The site considered here, on a HEAT repeat domain-containing protein from Armatimonadota, posed a problem of mixed chemistry. Its helices presented leucines, prolines and alanine, bordered by arginines and acidic residues. A binder had to cover this nonpolar surface while accommodating charges of both signs around it.

Target sequence: MNLPGLERAGGLLLILFGSRVWAKWRTARRERTALTTPLFDAVLLETVFVPRPQDGDDPDLLAEMRDTFRHLNRRAYAEEFWGLHTQLVALYEKLAEPQCATMRRALLRLLLVNDRWLQLVAAKACADLKMPEAVPLLRALLEPDTSPPADAADVRYRQELEQALATLTAPDANR

Starting design, a 63-residue minibinder: NEEFRRKYDELERLMAEDDPDFDEIYDVLVEMAEDYEDYSPEEKEELFELYKRIRRLYKRANQ

In silico complex, binder last:
Amino acid sequence: MNLPGLERAGGLLLILFGSRVWAKWRTARRERTALTTPLFDAVLLETVFVPRPQDGDDPDLLAEMRDTFRHLNRRAYAEEFWGLHTQLVALYEKLAEPQCATMRRALLRLLLVNDRWLQLVAAKACADLKMPEAVPLLRALLEPDTSPPADAADVRYRQELEQALATLTAPDANR
Amino acid sequence: NEEFRRKYDELERLMAEDDPDFDEIYDVLVEMAEDYEDYSPEEKEELFELYKRIRRLYKRANQ
Repeated sequence: MNLPGLERAGGLLLILFGSRVWAKWRTARRERTALTTPLFDAVLLETVFVPRPQDGDDPDLLAEMRDTFRHLNRRAYAEEFWGLHTQLVALYEKLAEPQCATMRRALLRLLLVNDRWLQLVAAKACADLKMPEAVPLLRALLEPDTSPPADAADVRYRQELEQALATLTAPDANR
Repeated sequence: NEEFRRKYDELERLMAEDDPDFDEIYDVLVEMAEDYEDYSPEEKEELFELYKRIRRLYKRANQ
């Protein structure tokens, strides 16, 4: 049995199947790409959701959060990721210390990484949880930037951060 | 606040390294932030400025 001919079968398949086969494969590849294209660099989750024993972090809670973020880190799940803060808040309301402190620290770490998707979920969660310690981080994220011109996603990003900051600094936020 | 100043000085040391360890930088910053409500208005502004410096450092390191 000679495998060299098999290794070159890809070239022969291109010749035999023509452009109609390639159009079908392009369509399937686009659908697969949306299912496999991440929203953000997954390495960032490994820096955020590492338990710090000196802080008393709950490693099981951090693993659950990390796995949830990792599962939703696909362009196909962008809408589900956009609403993730509501699931985090619902979970937080069922926790007690020290698990609540673990989640608060993780949310602050999400604000610290330079990724718009992660910062947005964290900002919305921090505002809903009334975390005043997020204020200086949100202020810094909203500082004027001389970077390239804003696109529509950047406008929405800034609007959401501004709303989170307004919620946390409103005089009647505690009523 | 002695604890704020100690952590501030630790952060400046970590930020000055040739290859900063951002995991450790973020750990110290989060610890400082947890005590936010105990800080003076001046210390709260220092924390805001410190975060801006850390963001700039991170962007340079990850260009």

The binder met the target through its second and third helices. A script chose substitutions, and each step was made on, and compared with, the best design so far, called the current lead. All structures and outcomes were computed rather than measured, with each effect inferred by comparing predicted interfaces.

## Step 1: R55K

In the binder's third helix, R55 rested against target L141 and was replaced by lysine. Predicted affinity was lower, and the starting design remained the lead. K55 donated a hydrogen bond to the backbone of target A140 but no longer lay against L141. Since the charge was unchanged, arginine's reach and flat guanidinium group probably mattered.

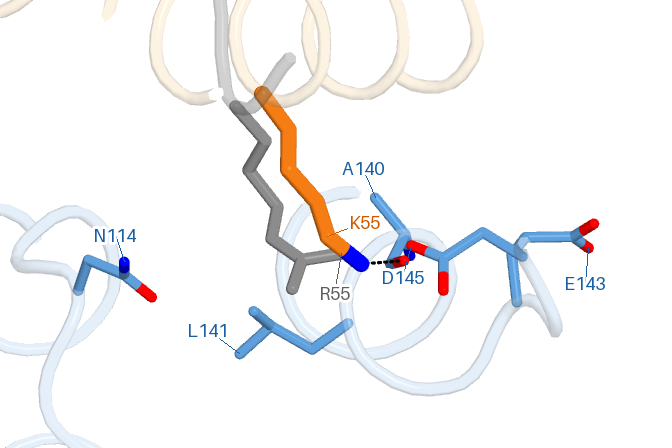
R55K near target A140 and L141, with the old side chain in gray, the new one in orange and target residues in blue. Each close-up shows one of several predicted models, with close polar atoms joined by dashes; the description keeps to bonds found in a majority of the models.

## Step 2: D23N

Binder D23, in the second helix, lay against target T47 and was changed to its neutral amide. The substitution was computed to be favorable and was carried forward. N23 only grazed target T47 and R109, so the contacts did not explain the gain. One possibility is that an amide cost less to desolvate than a carboxylate with no salt bridge.

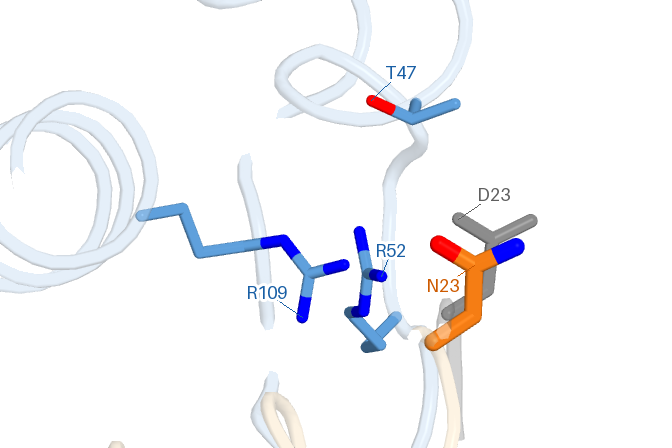
D23N with target T47, R52 and R109.

## Step 3: A33V

A33V enlarged a second-helix residue that had only brushed target L108 and E133. Predicted affinity was much lower, and valine was rejected. V33 pressed against both residues, but binder L47 and F48 lost contact with target P136, and binder K52 with A140. The added bulk seemed to prop the third helix away from the target.

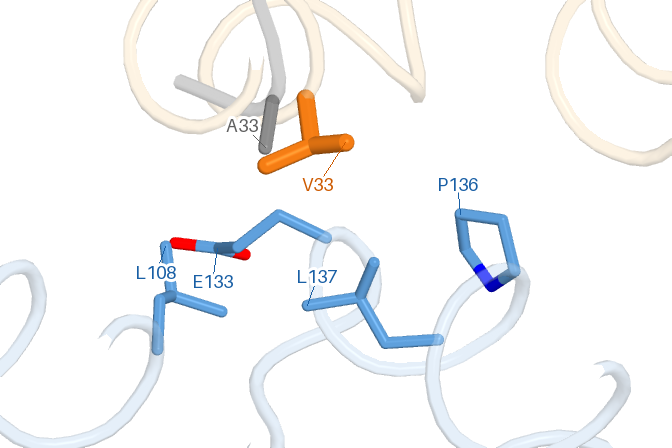
A33V among target L108, E133, P136 and L137.

## Step 4: R55Q

Binder R55, which touched target A140 and L141 in the current lead, was next changed to glutamine. This was computed to be strongly unfavorable, and arginine stayed. Q55 reached A140 but, like lysine, missed L141. Both results suggested a need for arginine's length, and the larger penalty here may have reflected the loss of positive charge as well.

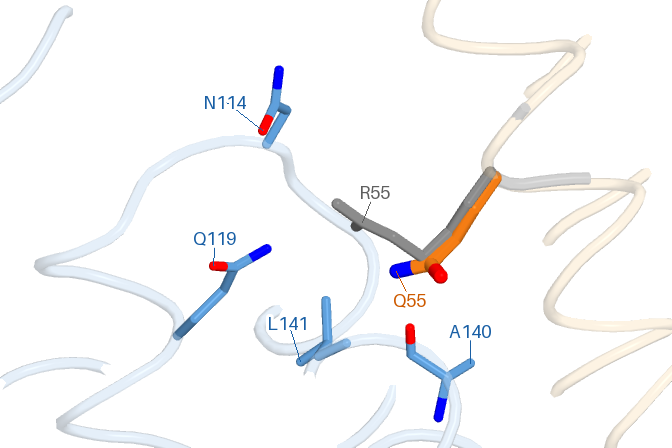
R55Q near target A140 and L141.

## Step 5: F48Y and R53Q

Two third-helix residues changed together: F48, which covered target P136, R139, A140 and E143, and R53, which had no persistent partner on the target. The pair gave higher predicted affinity and entered the lead. Y48 kept the ring against P136, R139 and A140 and added a hydrogen bond to E143. Q53 stayed clear of the target, and the salt bridge from binder K59 to target D145 lapsed. The new hydroxyl was a plausible source of the gain, although neither substitution was tested alone.

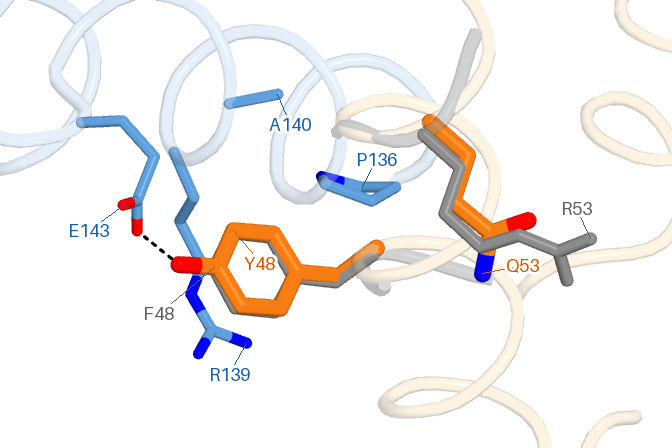
F48Y with target P136, R139, A140 and E143.

## Step 6: E45Y

E45Y replaced a third-helix glutamate that formed a salt bridge with target R139. Predicted affinity fell sharply, and the current lead was retained. The modelling could not place the variant reliably, so no contacts could be assigned to Y45. Loss of the charge pair was the simplest, though unconfirmed, explanation.

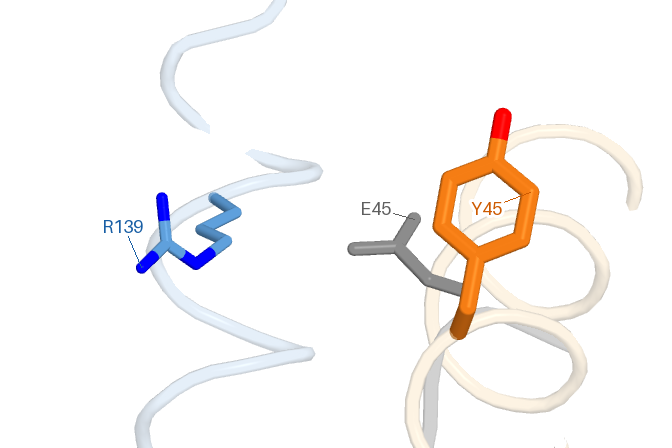
E45Y and target R139.

## Step 7: Y58Q

Late in the binder's third helix, Y58 leaned on N114 in a target loop and was exchanged for glutamine. The change was computed to be favorable and was adopted. Q58 hydrogen-bonded to the backbone of target L112, while binder Y26 lost its own bond to that backbone. Binder Y48 settled against target E143, and the salt bridge from binder K52 to E143 disappeared. With gains and losses so mixed, the benefit may have come from a general resettling rather than any single bond.

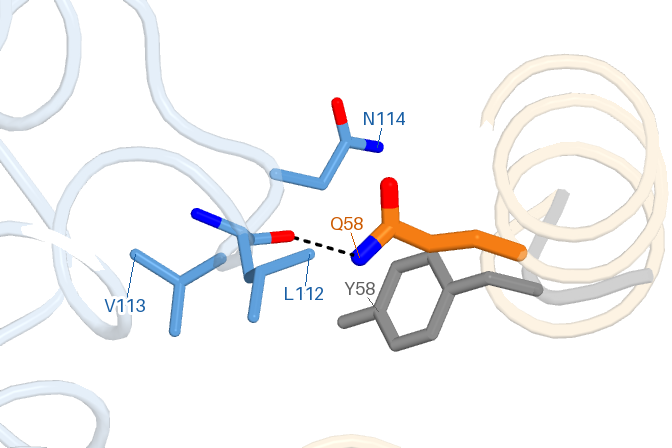
Y58Q beside target L112, V113 and N114.

## Step 8: Y48M and N62Y

Binder Y48, spanning target P136, R139, A140 and E143, became methionine, while N62, in faint contact with target N114, became tyrosine. Predicted affinity was far lower, and both were discarded. M48 lost P136 and the hydrogen bond to E143, and Y62 found no lasting partner. Binder Y36 also left target P132 and E133, and the bridge from binder E45 to R139 broke, although binder K52 regained its bridge to E143. A flexible chain may have supported this region less well than a ring, but N62Y could have contributed.

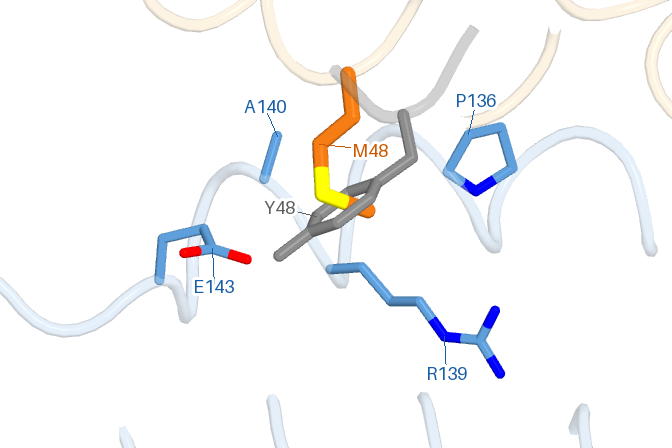
Y48M with target P136, R139, A140 and E143.

## Step 9: D27L

In the second helix, binder D27 formed salt bridges with target R52 and R109. Its replacement by leucine was computed to be highly unfavorable and was not kept. L27 touched R52 but could not pair with either charge. Binder Y51 and Q58 also lost their contacts with target L112, suggesting that the aspartate helped to position more than its own helix.

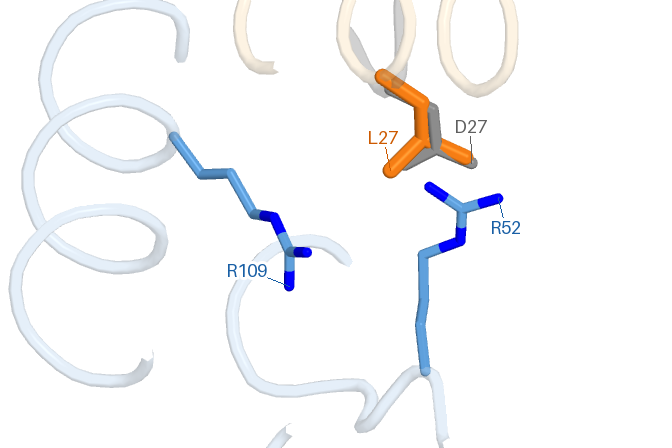
D27L with target R52 and R109.

## Step 10: A33I and Y36F

This step combined isoleucine at binder A33, lightly touching target L108 and E133, with phenylalanine at binder Y36, which lay across target P132, E133 and P136. Predicted affinity dropped steeply, leaving the lead unchanged. I33 reached L108, E133 and L137, while F36 lost P132. As with A33V, binder L47 came off target P136 and binder K52 off A140. The repeated pattern pointed to crowding at position 33, although the effect of Y36F could not be separated.

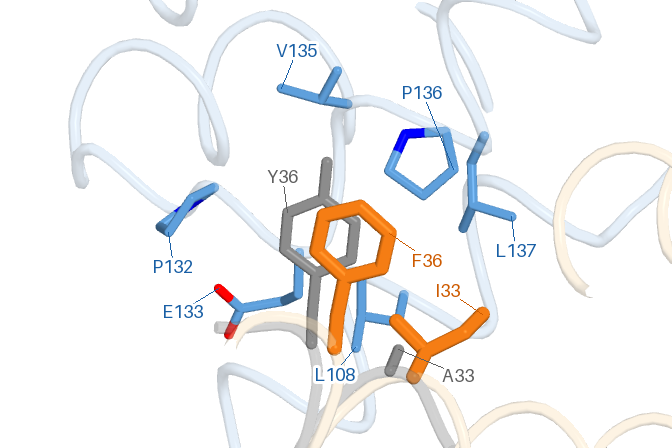
Y36F and A33I with target L108, P132, E133, P136 and L137.

## Step 11: Y51A

Y51A removed a third-helix ring that sat against target L112, P136 and L137. Predicted affinity was higher, and this variant became the current lead. A51 only skimmed P136, L137 and A140, but the second helix gained contacts: binder L29 with target L137, Y36 with V135, and Y26 with the L112 backbone through a restored hydrogen bond. Binder Y48 lost its contact with E143. The tyrosine may have been too large, holding its neighbors off the surface.

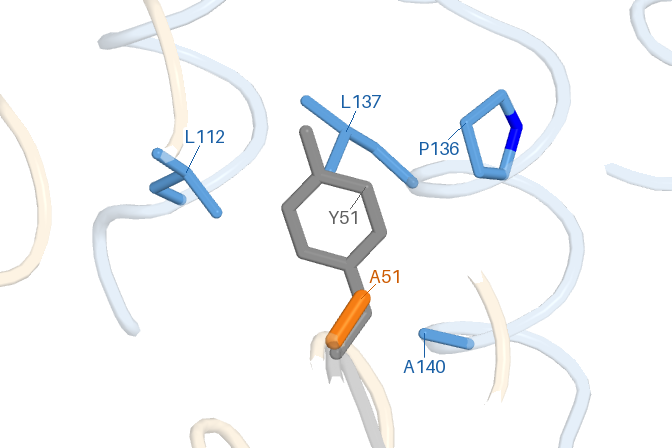
Y51A facing target L112, P136, L137 and A140.

## Step 12: E31W and Y48K

Binder E31, near the similarly charged target D55, became tryptophan, and binder Y48, resting on target P136, R139 and A140, became lysine. Together they were computed to be very unfavorable, and neither was retained. W31 made no consistent contact. K48 lost A140 and brought a positive charge close to R139, whose salt bridge with binder E45 vanished. Repulsion at R139 was a likely cause, though this pair did not isolate it.

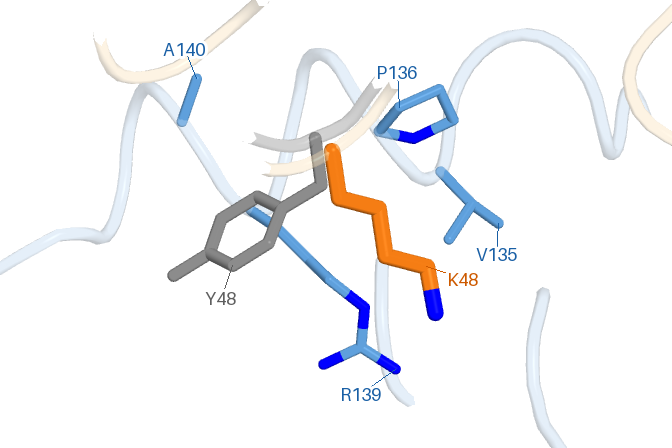
Y48K with target P136, R139 and A140.

## Step 13: Y8R and Y26M

Arginine replaced binder Y8, a first-helix residue outside the interface, and methionine replaced binder Y26, which lay on target L112 and hydrogen-bonded to its backbone. Predicted affinity was essentially unchanged, so the lead stood. R8 remained out of contact, while M26 touched target T47, R109 and L112. Broader packing may have offset the missing hydrogen bond.

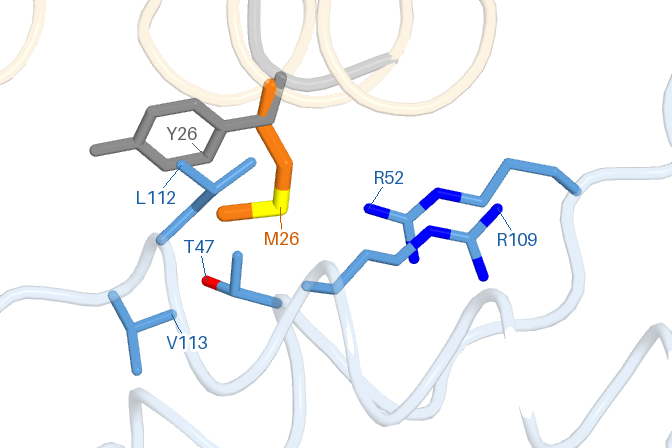
Y26M with target T47, R109 and L112.

## Step 14: E45K and Y48W

E45K reversed the charge of the binder's salt-bridge partner for target R139, and Y48W enlarged the ring over target P136, R139 and A140. The combination had lower predicted affinity and was dropped. K45 did not engage the target, and W48 retained only R139. The missing bridge was consistent with the result for E45Y, but a poorly fitting indole could also have been responsible.

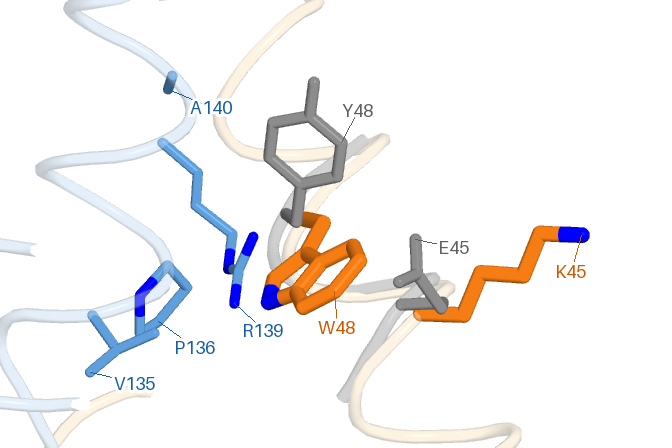
Y48W and E45K near target P136, R139 and A140.

## Step 15: V30A

Binder V30, nestled against target R105 and L108 from the second helix, was shortened to alanine. This was computed to be unfavorable, and valine was kept. A30 touched R109 instead, binder N23 and Y26 picked up target T47 and R109, respectively, and binder Q58 lost its bond to the L112 backbone. Valine apparently filled a useful space, and its removal let the helix shift.

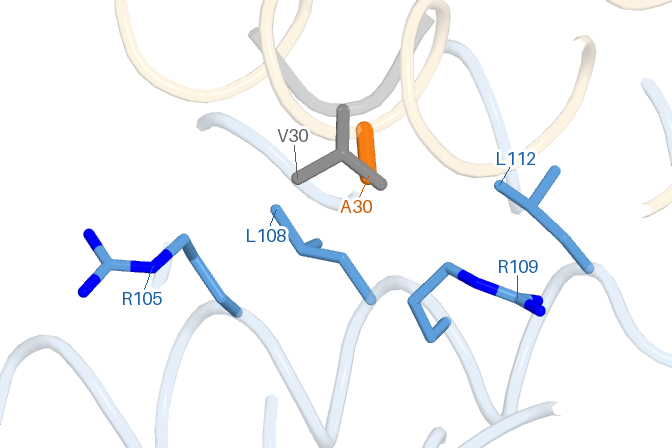
V30A with target R105, L108 and R109.

## Step 16: Q58W

Tryptophan was introduced at binder Q58, which contacted target N114 and hydrogen-bonded to the L112 backbone. Predicted affinity stayed about the same, and glutamine remained in the lead. W58 lay against N114, but neither it nor binder Y26 bonded to the L112 backbone. Those bonds thus appeared dispensable, and the earlier gain from Y58Q could not be put down simply to smaller size.

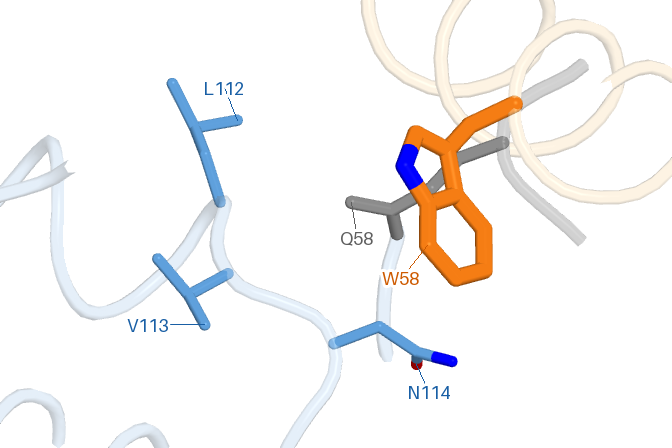
Q58W beside target L112, V113 and N114.

## Step 17: E31D

E31D shortened the binder's acidic side chain near target D55. The substitution was computed to be roughly neutral and was not adopted. D31 formed a salt bridge with target R52 but remained close to D55, where continued repulsion may have limited any benefit.

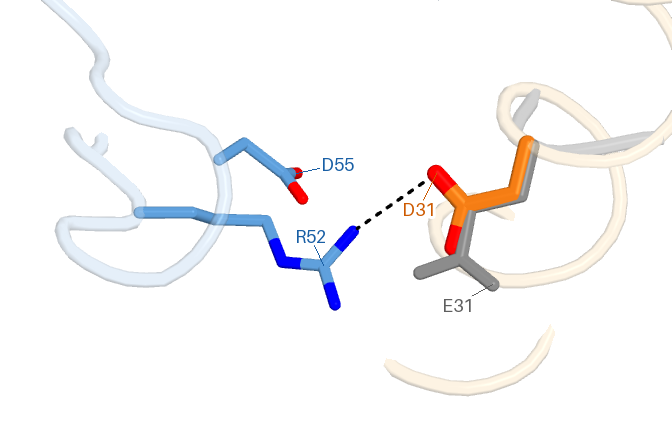
E31D with target R52 and D55.

## The resulting design

The best design overall arose in step 11 and carried D23N, F48Y, Y51A, R53Q and Y58Q. Its predicted affinity was much higher than that of the starting design, and its interface was modelled with confidence.

Final sequence: NEEFRRKYDELERLMAEDDPDFNEIYDVLVEMAEDYEDYSPEEKEELYELAKQIRRLQKRANQ

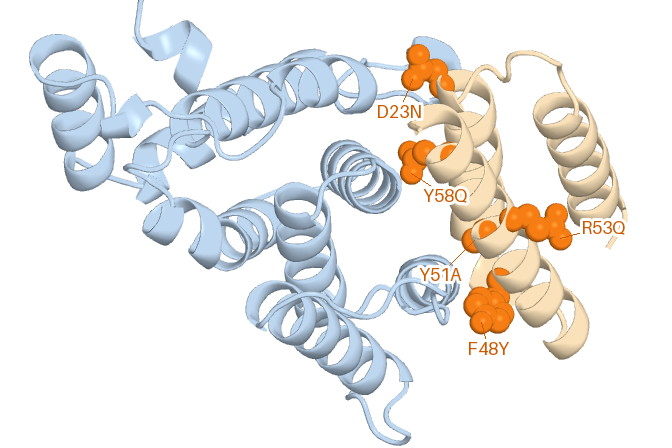
The whole final complex, with the target in pale blue, the binder in pale orange and side chains that differ from the start as orange spheres.

The predictions favored acidic residues opposite the target's arginines, most clearly binder D27 against R52 and R109, and E45 against R139. Binder E34 also paired with R105, but was never varied. Arginine was preferred at binder position 55, where it reached target L141. Tyrosine at position 48 appeared best suited to target P136, R139 and A140, although every change there was accompanied by another.

Across the nonpolar center, the predictions favored fit over bulk: valine at binder position 30 and alanine at 33 and 51, with L29, Y36 and L47 covering the surrounding leucines and prolines. Neutral asparagine was preferred to aspartate at 23, while positions 26, 31 and 58 allowed some latitude. The changes to avoid, on these predictions, were removing the acids at 27 and 45, shortening the side chains at 30 and 55, crowding positions 33 and 51, and probably placing a positive charge beside target R139.